# Reading a nanobody interface with a RelE/ParE toxin

The surface this nanobody covers combines an exposed strand edge with a hydrophobic helical patch bordered by charged side chains. It belongs to a type II toxin-antitoxin system RelE/ParE family toxin from Marinobacter.

Target sequence: MKHREVRLTDGALQDINNAVNFYDQIEYGLGRYFFDSIITDMEALEFFGGLHQQRFGHYASPAKRFPFIIYYKIGETFVDVRAVLDTRENPVNTDKRLER

Starting nanobody: QVQLQESGGGLVQAGGSLRLSCAASGRTFSIEIMAWFRQTPGKEREFVAAIIWSRGFKLYADSVKGRLTISRGNAKNTVSLQMNVLKPDDTAVYYCAAVASDSPSGFDYWGQGTQVTVSS

Predicted starting complex, target first:
């Protein structure tokens, strides 16, 4: 099975940080739970990258525990995570975040 | 709590290599993630690489694209950052950071930093 190294764009890192801060404002510690959950979702991409449907010109992996989608591109040796976005947001915002 | 100490920084010519190390110590803790960040004056701290301790899962910033490699060190609770084909843009203070079992908010533990300077 092909093993791919997971990489994060600056935009994806910003998305994760923003979501962590958002959840921490709802409840102390919830940001950590989101963070840990997203890390686990990205770890799965090492082995399951390329098996998801595509949306907005990217592979789209639904997060397991949060209403988020991980958007990524794939190469021979890597998975480039481009965005981590809330599924309930306006699709126009999705296009803009994927252009970063 | 958890104390982090970086080492291995210094001056290196462009195209050269450098290896940073970070050791975690302290009372009762379980390290879950260790990471490297870097910061230049006047800019926000930038993620470089992380390793999830239990499974060895590694994450990298896209900007370092295979030039920088995080790995577990030889000693307990130690990570290294192998830095190859260094560019002047890699000049920064490099910080080791950790998420421990008692961390309420991601990376709560930070070292004092080690300077890396890449001359042209």
């Amino acid at each position: 099975m092909k093993h791919r190294e997971v990489r994060l764009t600056d935009g994806a890192l910003q998305d994760i940080n923003n979501a962590v801060n958002f959840y921490d404002q709802i409840e102390y510690g919830l940001g950590r739970y989101f963070f840990d959950s997203i890390i686990t979702d990205m770890e799965a991409l090492e082995f399951f990258g390329g098996l998801h449907q595509q949306r907005f010109g990217h592979y789209a992996s639904p997060a397991k525990r949060f209403p988020f989608i991980i958007y990524y591109k794939i190469g021979e040796t890597f998975v480039d995570v481009r965005a981590v976005l809330d599924t309930r947001e306006n699709p126009v915002n999705t296009d803009k975040r994927l252009e970063r | 709590q958890v104390q982090l100490q970086e080492s291995g920084g210094g001056l290196v010519q462009a195209g050269g290599s450098l290896r940073l190390s970070c050791a975690a110590s302290g009372r009762t803790f379980s390290i879950e993630i260790m990471a490297w960040f870097r910061q230049t004056p006047g800019k926000e701290r930038e993620f470089v690489a992380a390793i999830i301790w239990s499974r060895g899962f590694k994450l990298y910033a896209d900007s370092v694209k295979g030039r920088l490699t995080i790995s577990r060190g030889n000693a307990k609770n130690t990570v290294s950052l192998q830095m190859n084909v260094l560019k002047p843009d890699d000049t920064a203070v490099y910080y080791c950071a950790a998420v421990a079992s008692d961390s309420p908010s991601g990376f709560d533990y930070w070292g004092q930093g080690t300077q890396v300077t890449v001359s042209s």

All structures and binding effects here come from computation rather than measurement. Numbering is sequential along each chain, not an antibody scheme, and residues are the binder's unless assigned to the target.

At the start, framework residues Tyr60 and Asp62 form backbone hydrogen bonds with the target strand. Phe57 and Leu59 of CDR2 bridge strand and helix, while Ile33 of CDR1 and Phe107 of CDR3 rest against target Phe35. This design is the current lead as we begin.

## 1. A100T and S105E

Relative to the current lead, A100T with S105E greatly weakens the predicted association. Ala100 and Ser105 in CDR3 only graze target Arg32 and Asp24, respectively. Glutamate might repel that aspartate, but the new design cannot be placed reliably, so the cause is uncertain.

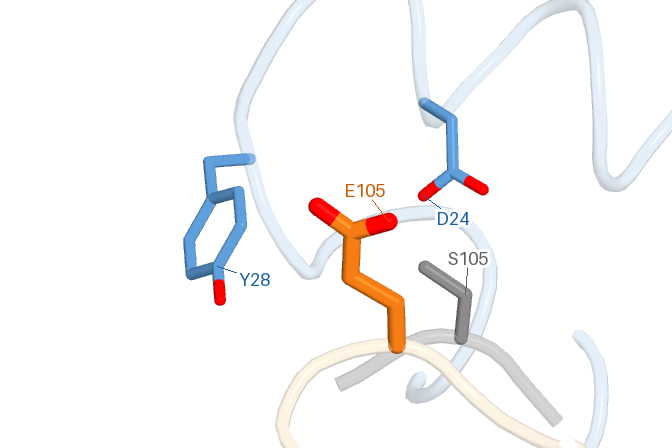
S105E near target Asp24 and Tyr28, with the old side chain gray, the new one orange and target residues blue. In every panel, a dashed line is a polar contact in that particular model; the discussion ignores those that don't recur across predictions.

## 2. F57H and A100G

Predicted affinity after F57H and A100G falls sharply. Phe57 nestles among target Val6, Ile39, Met42, Glu43 and Glu46, whereas Ala100 is peripheral. No dependable complex emerges. Smaller, more polar histidine may fill that site poorly, and glycine may loosen CDR3.

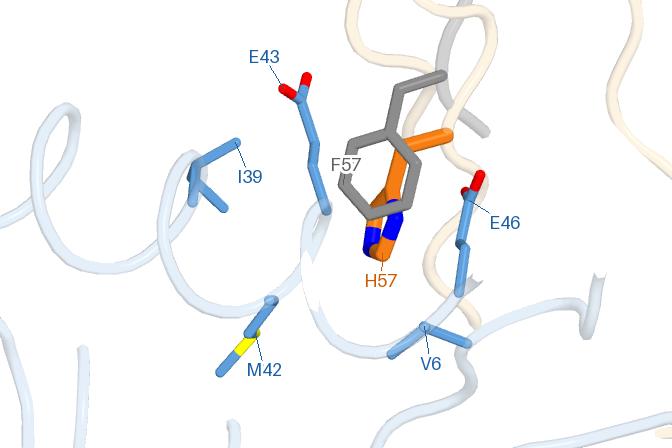
F57H among target Val6, Ile39, Met42, Glu43 and Glu46.

## 3. E32Y, R55S, F57E and V99F

After E32Y, R55S, F57E and V99F, the binder is expected to bind far more loosely. Its placement is unresolved, but the edits remove the charges that pair Glu32 with target Arg32 and Arg55 with target Glu43. They also put an acid at position 57, near target glutamates, and enlarge the lightly engaged Val99.

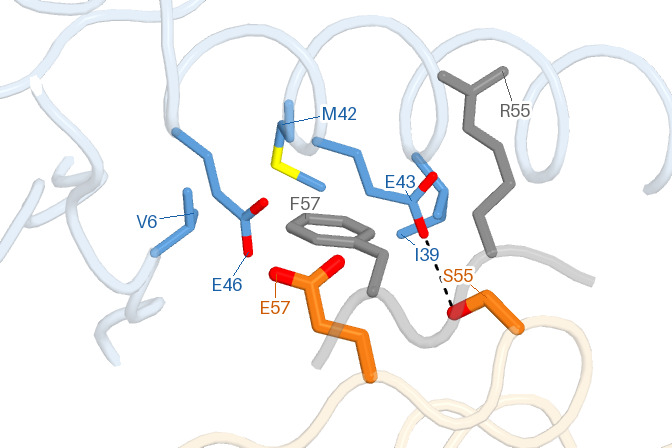
F57E and R55S with target Val6, Ile39, Met42, Glu43 and Glu46.

## 4. I52K, V99Q, A100T and P104N

With I52K, V99Q, A100T and P104N, the modelled complex seems more tightly bound, and this design becomes the current lead. In CDR2, Ile52 lay against target Ile39; Lys52 instead hydrogen-bonds to target Thr40 and forms a salt bridge with target Glu43. Gln99 reaches further than valine, lying along target Arg32 and hydrogen-bonding to target Asp36.

These polar matches plausibly outweigh the packing lost between Pro104 and target Tyr28, and between Arg55 and target Glu43, though no edit is isolated. Thr100 stays peripheral, and its presence here casts suspicion on S105E in design 1.

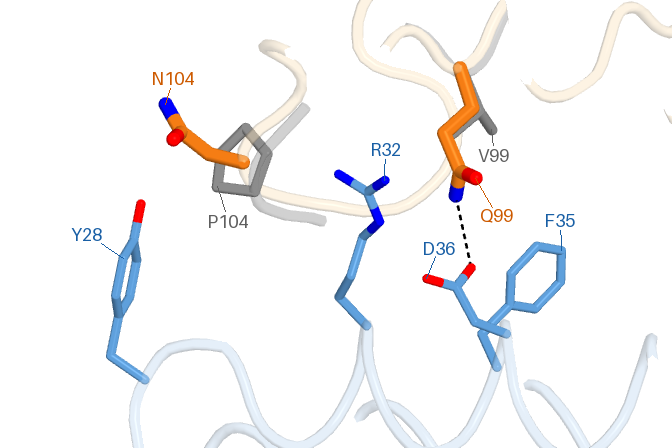
V99Q and P104N with target Tyr28, Arg32, Phe35 and Asp36.

## 5. F57I, K58A, L59I and S105R

The form carrying F57I, K58A, L59I and S105R is predicted to perform far worse than the current lead. Lys58 and Ser105 had little contact, but Leu59 fitted against target Val6, Leu8 and Met42, beside Phe57. Isoleucine keeps both sites hydrophobic, so shape may matter too, though there is no trustworthy structure to confirm it.

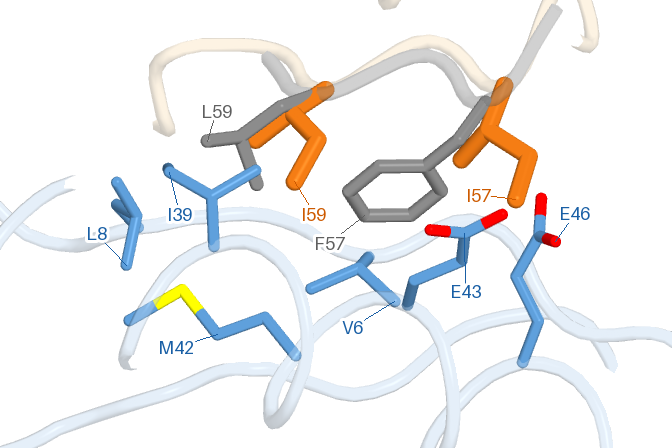
F57I and L59I, overlaid on the earlier pose, with target Val6, Leu8, Ile39, Met42, Glu43 and Glu46.

## 6. E32V, K58Y, L59T and Q99M

Together, E32V, K58Y, L59T and Q99M greatly weaken the computed association, leaving no clear binding mode. Valine cannot keep Glu32's salt bridge, methionine cannot donate Gln99's hydrogen bond to target Asp36, and threonine offers less hydrophobic surface than Leu59. Any of these, or the new ring at position 58, could contribute.

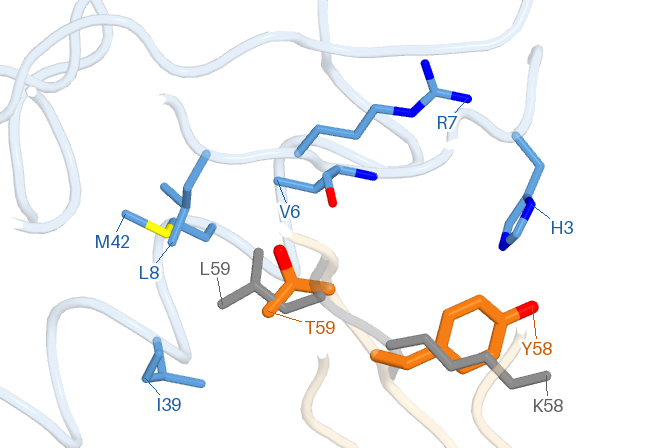
L59T and K58Y, overlaid on the earlier pose, with target His3, Val6, Arg7, Leu8, Ile39 and Met42.

## 7. R55T and K58R

Predicted affinity after R55T and K58R improves, and both edits join the current lead. Thr55 trades arginine's salt bridge with target Glu43 for a hydrogen bond and close packing. With Lys52 already pairing with that glutamate, a short polar neighbour may fit better. Arg58, like lysine, only skims target Val6 and Glu46, but its share cannot be separated.

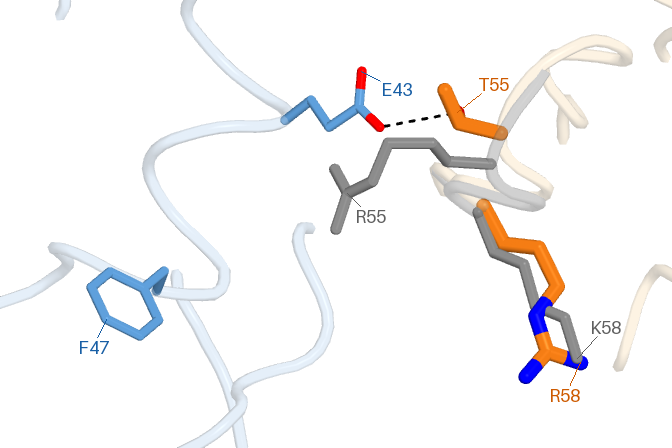
R55T and K58R with the target's Glu43 and Phe47.

## 8. I33W and S101W

After I33W and S101W, the binder is expected to hold much more loosely. Trp33 leans on target Ile39 in place of target Phe35, while position 101 still only brushes target Arg32. Arg58 gains a salt bridge to target Glu5, but Leu59 leaves target Met42 and Asn104 loses a hydrogen bond to target Tyr28. The added bulk may shift the interface.

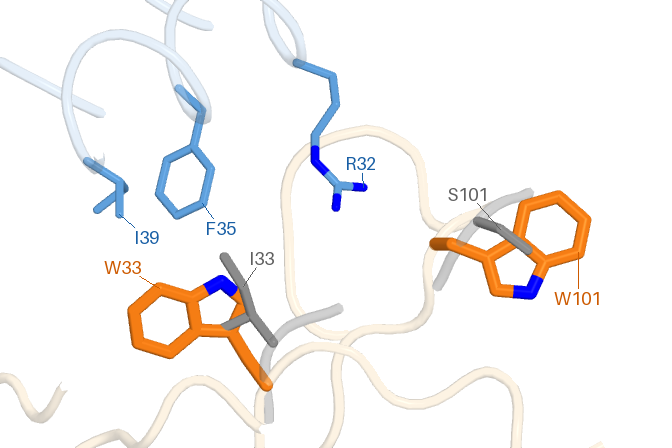
I33W and S101W with target Arg32, Phe35 and Ile39.

## 9. E32Y and R58H

With E32Y and R58H, the modelled complex seems far more loosely bound. Tyr32 lies against target Arg32 and Asp36 and hydrogen-bonds to the latter, relieving a like-charge pairing but giving up Glu32's salt bridge. His58 remains marginal. The lost bridge may matter, but the contacts do not clearly explain so large a drop.

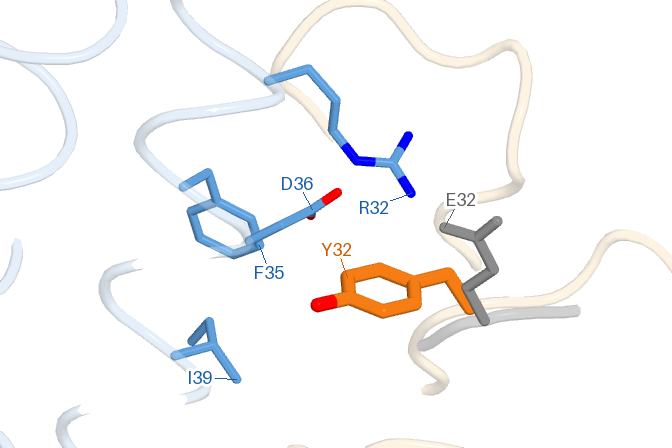
E32Y with target Arg32, Phe35, Asp36 and Ile39.

## 10. I33R and N104S

The form with I33R and N104S is computed to perform far worse than the current lead. Arg33 keeps contact with target Phe35 and pairs with target Asp36, yet brings positive charge close to target Arg32. Shorter Ser104 gives up asparagine's packing and hydrogen bond with target Tyr28, and Leu59 loses target Met42. The new salt bridge apparently cannot compensate.

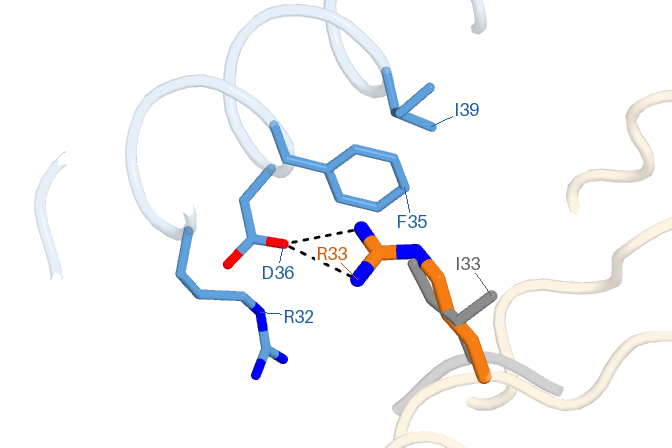
I33R with target Arg32, Phe35, Asp36 and Ile39.

## 11. I33W and L59M

Relative to the current lead, I33W with L59M greatly weakens the predicted association. Trp33 retains target Phe35 and adds target Ile39, while Met59 keeps target Leu8 but exchanges target Val6 and Met42 for that same isoleucine. Arg58 gains a salt bridge to target Glu5, but Tyr60 loses its packing there and Thr100 its backbone hydrogen bond to target Arg32. The binder may be seated less well.

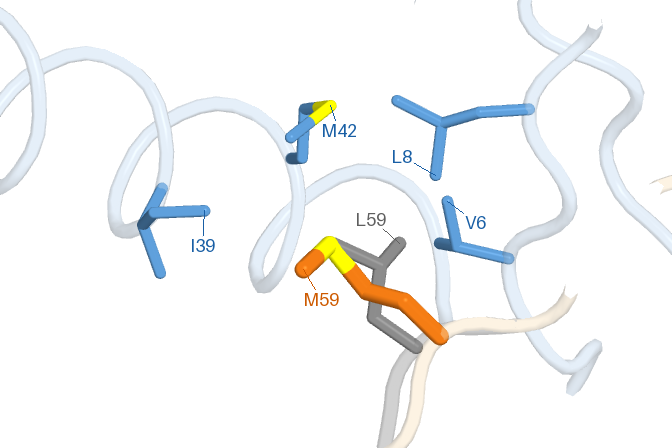
L59M with target Val6, Leu8, Ile39 and Met42.

## 12. S103T and F107H

Computed affinity after S103T and F107H is much reduced, with no reliable arrangement of the partners. Ser103 bonds to target Arg32 through a backbone interaction that branched threonine might disturb. Histidine is also a more polar partner for target Phe35 than Phe107 is.

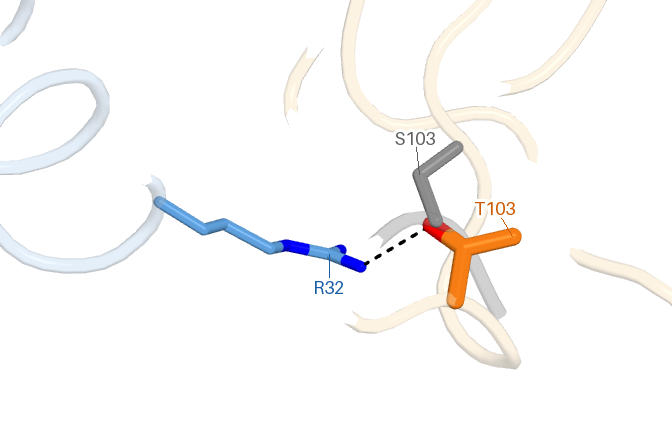
S103T beside target Arg32.

## 13. I33Y and F57D

After I33Y and F57D, the binder is predicted to bind far more loosely and cannot be positioned with confidence. Aspartate would replace Phe57's broad packing with negative charge near target Glu43 and Glu46. Tyrosine may also crowd the place where Ile33 meets target Phe35.

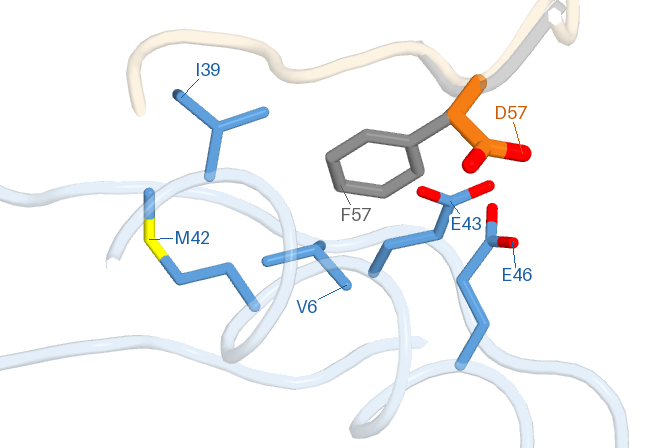
F57D, overlaid on the earlier pose, with target Val6, Ile39, Met42, Glu43 and Glu46.

## 14. I33V and F57I

With I33V and F57I, the modelled complex seems much looser, and its geometry is uncertain. Both edits keep hydrophobic character while shrinking the side chain. This suggests that reach toward target Phe35, the flat ring at position 57, or both are important.

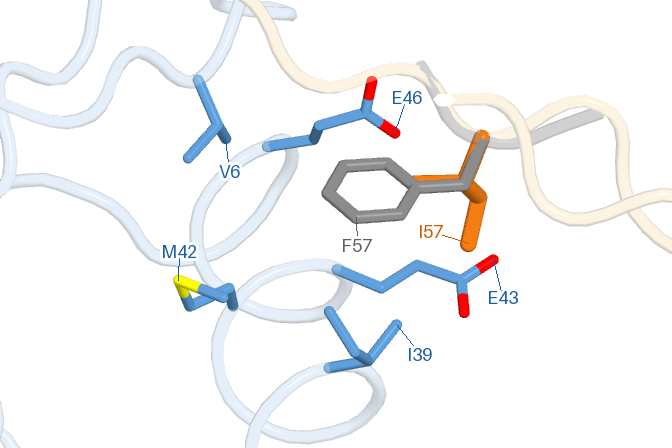
F57I, overlaid on the earlier pose, with target Val6, Ile39, Met42, Glu43 and Glu46.

## 15. E32I and F57S

The form with E32I and F57S is expected to fare far worse than the current lead. No convincing complex results, but isoleucine cannot form Glu32's salt bridge with target Arg32, and serine would leave most of Phe57's site empty.

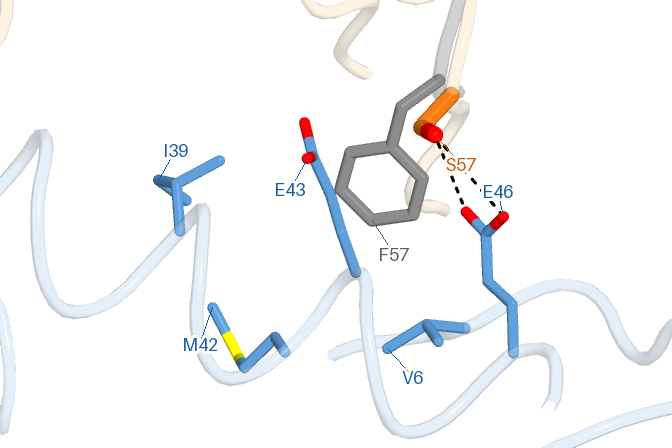
F57S with target Val6, Ile39, Met42, Glu43 and Glu46.

## 16. S101K and G106V

Together, S101K and G106V strengthen the predicted association, and both enter the current lead. Gly106 had no consistent contact, whereas Val106 settles against target Val20 and Phe35, plausibly extending the hydrophobic interface. Lys101 makes a backbone hydrogen bond to target Arg32, which serine only grazed, and Gln99 gains a hydrogen bond there too. Glu32 no longer sits close to target Asp36, although Asn104 loses its hydrogen bond to target Tyr28. Either edit could drive the gain.

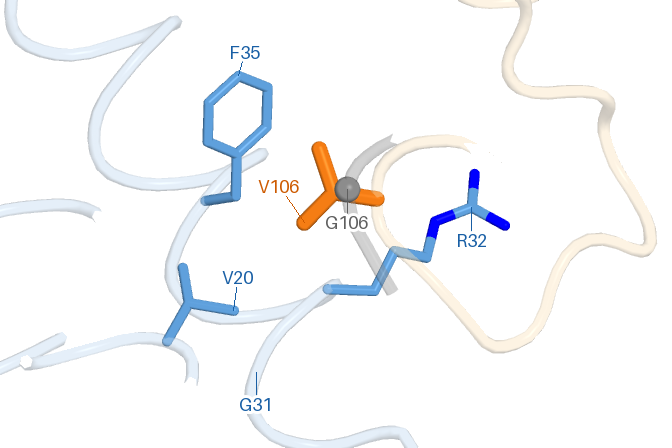
G106V with target Val20, Gly31, Arg32 and Phe35.

## 17. K52S, T55H, L59Y and S103Q

Predicted affinity after K52S, T55H, L59Y and S103Q drops steeply. The edits replace Lys52 and Thr55, which hold target Glu43, enlarge Leu59 in its hydrophobic site and alter Ser103 beside target Arg32. With no credible structure, their effects cannot be untangled.

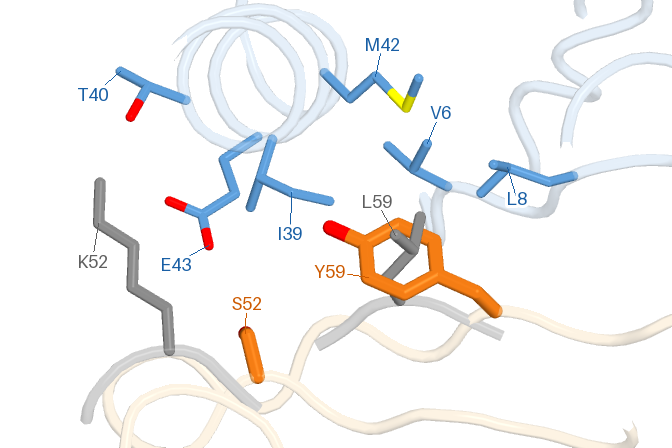
L59Y and K52S with target Val6, Leu8, Ile39, Thr40, Met42 and Glu43.

## 18. K52P and T55L

After K52P and T55L, the binder is expected to bind far more loosely. Pro52 merely brushes target Ile39, losing lysine's bonds to target Thr40 and Glu43. Leu55 still touches that glutamate but lacks threonine's hydrogen bond. The acid probably needs polar partners, and proline may also distort CDR2.

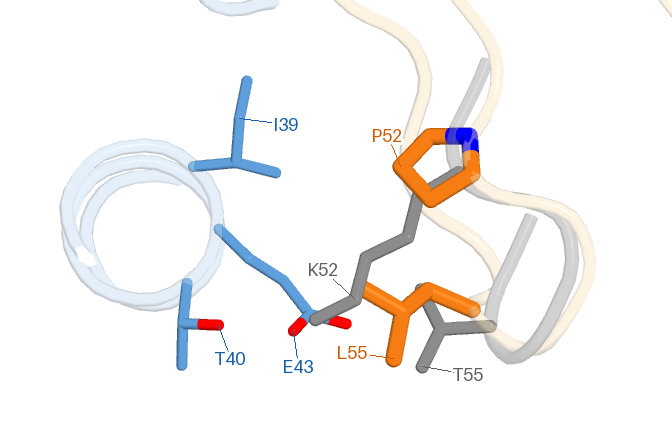
K52P and T55L with target Ile39, Thr40 and Glu43.

## What this target wants from a binder

Design 16 is the best overall, predicted to bind far better than the start. It carries I52K, R55T, K58R, V99Q, A100T, S101K, P104N and G106V, and its interface is modelled with confidence.

Final nanobody: QVQLQESGGGLVQAGGSLRLSCAASGRTFSIEIMAWFRQTPGKEREFVAAIKWSTGFRLYADSVKGRLTISRGNAKNTVSLQMNVLKPDDTAVYYCAAQTKDSNSVFDYWGQGTQVTVSS

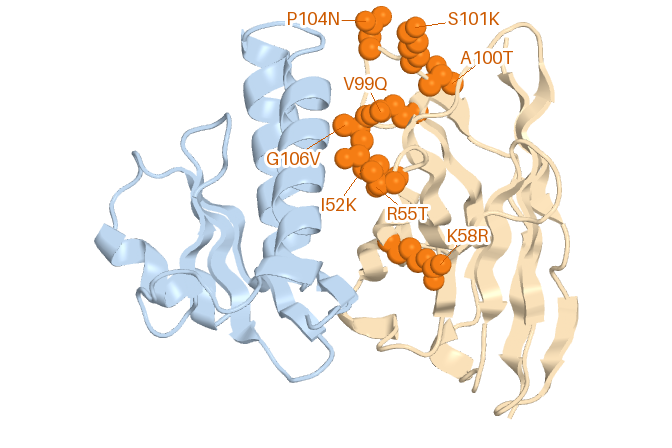
The final complex, with the target pale blue, the binder pale orange and side chains that differ from the start as orange spheres.

The predictions favor a closely fitted hydrophobic centre: Phe57 and Leu59 over target Val6 and Met42, Ile33 and Val106 on target Phe35, and Phe47 on target Leu13. Tyr60 and Asp62, never edited, pair with the target strand through their backbones.

Around that centre, they favor matched polar groups. Lys52 and small, polar Thr55 engage target Glu43, Gln99 links target Arg32 and Asp36, and positions 100, 101 and 103 hold target Arg32 through backbone hydrogen bonds. Asn104 and Ser105 meet target Tyr28.

Because edits always come in groups, single-position rules remain inferences. Still, the predictions argue against replacing Ile33, Phe57 or Leu59, even with other hydrophobic residues, against swapping Glu32 for a hydrophobic or aromatic residue, and against stripping target Glu43 of its polar partners.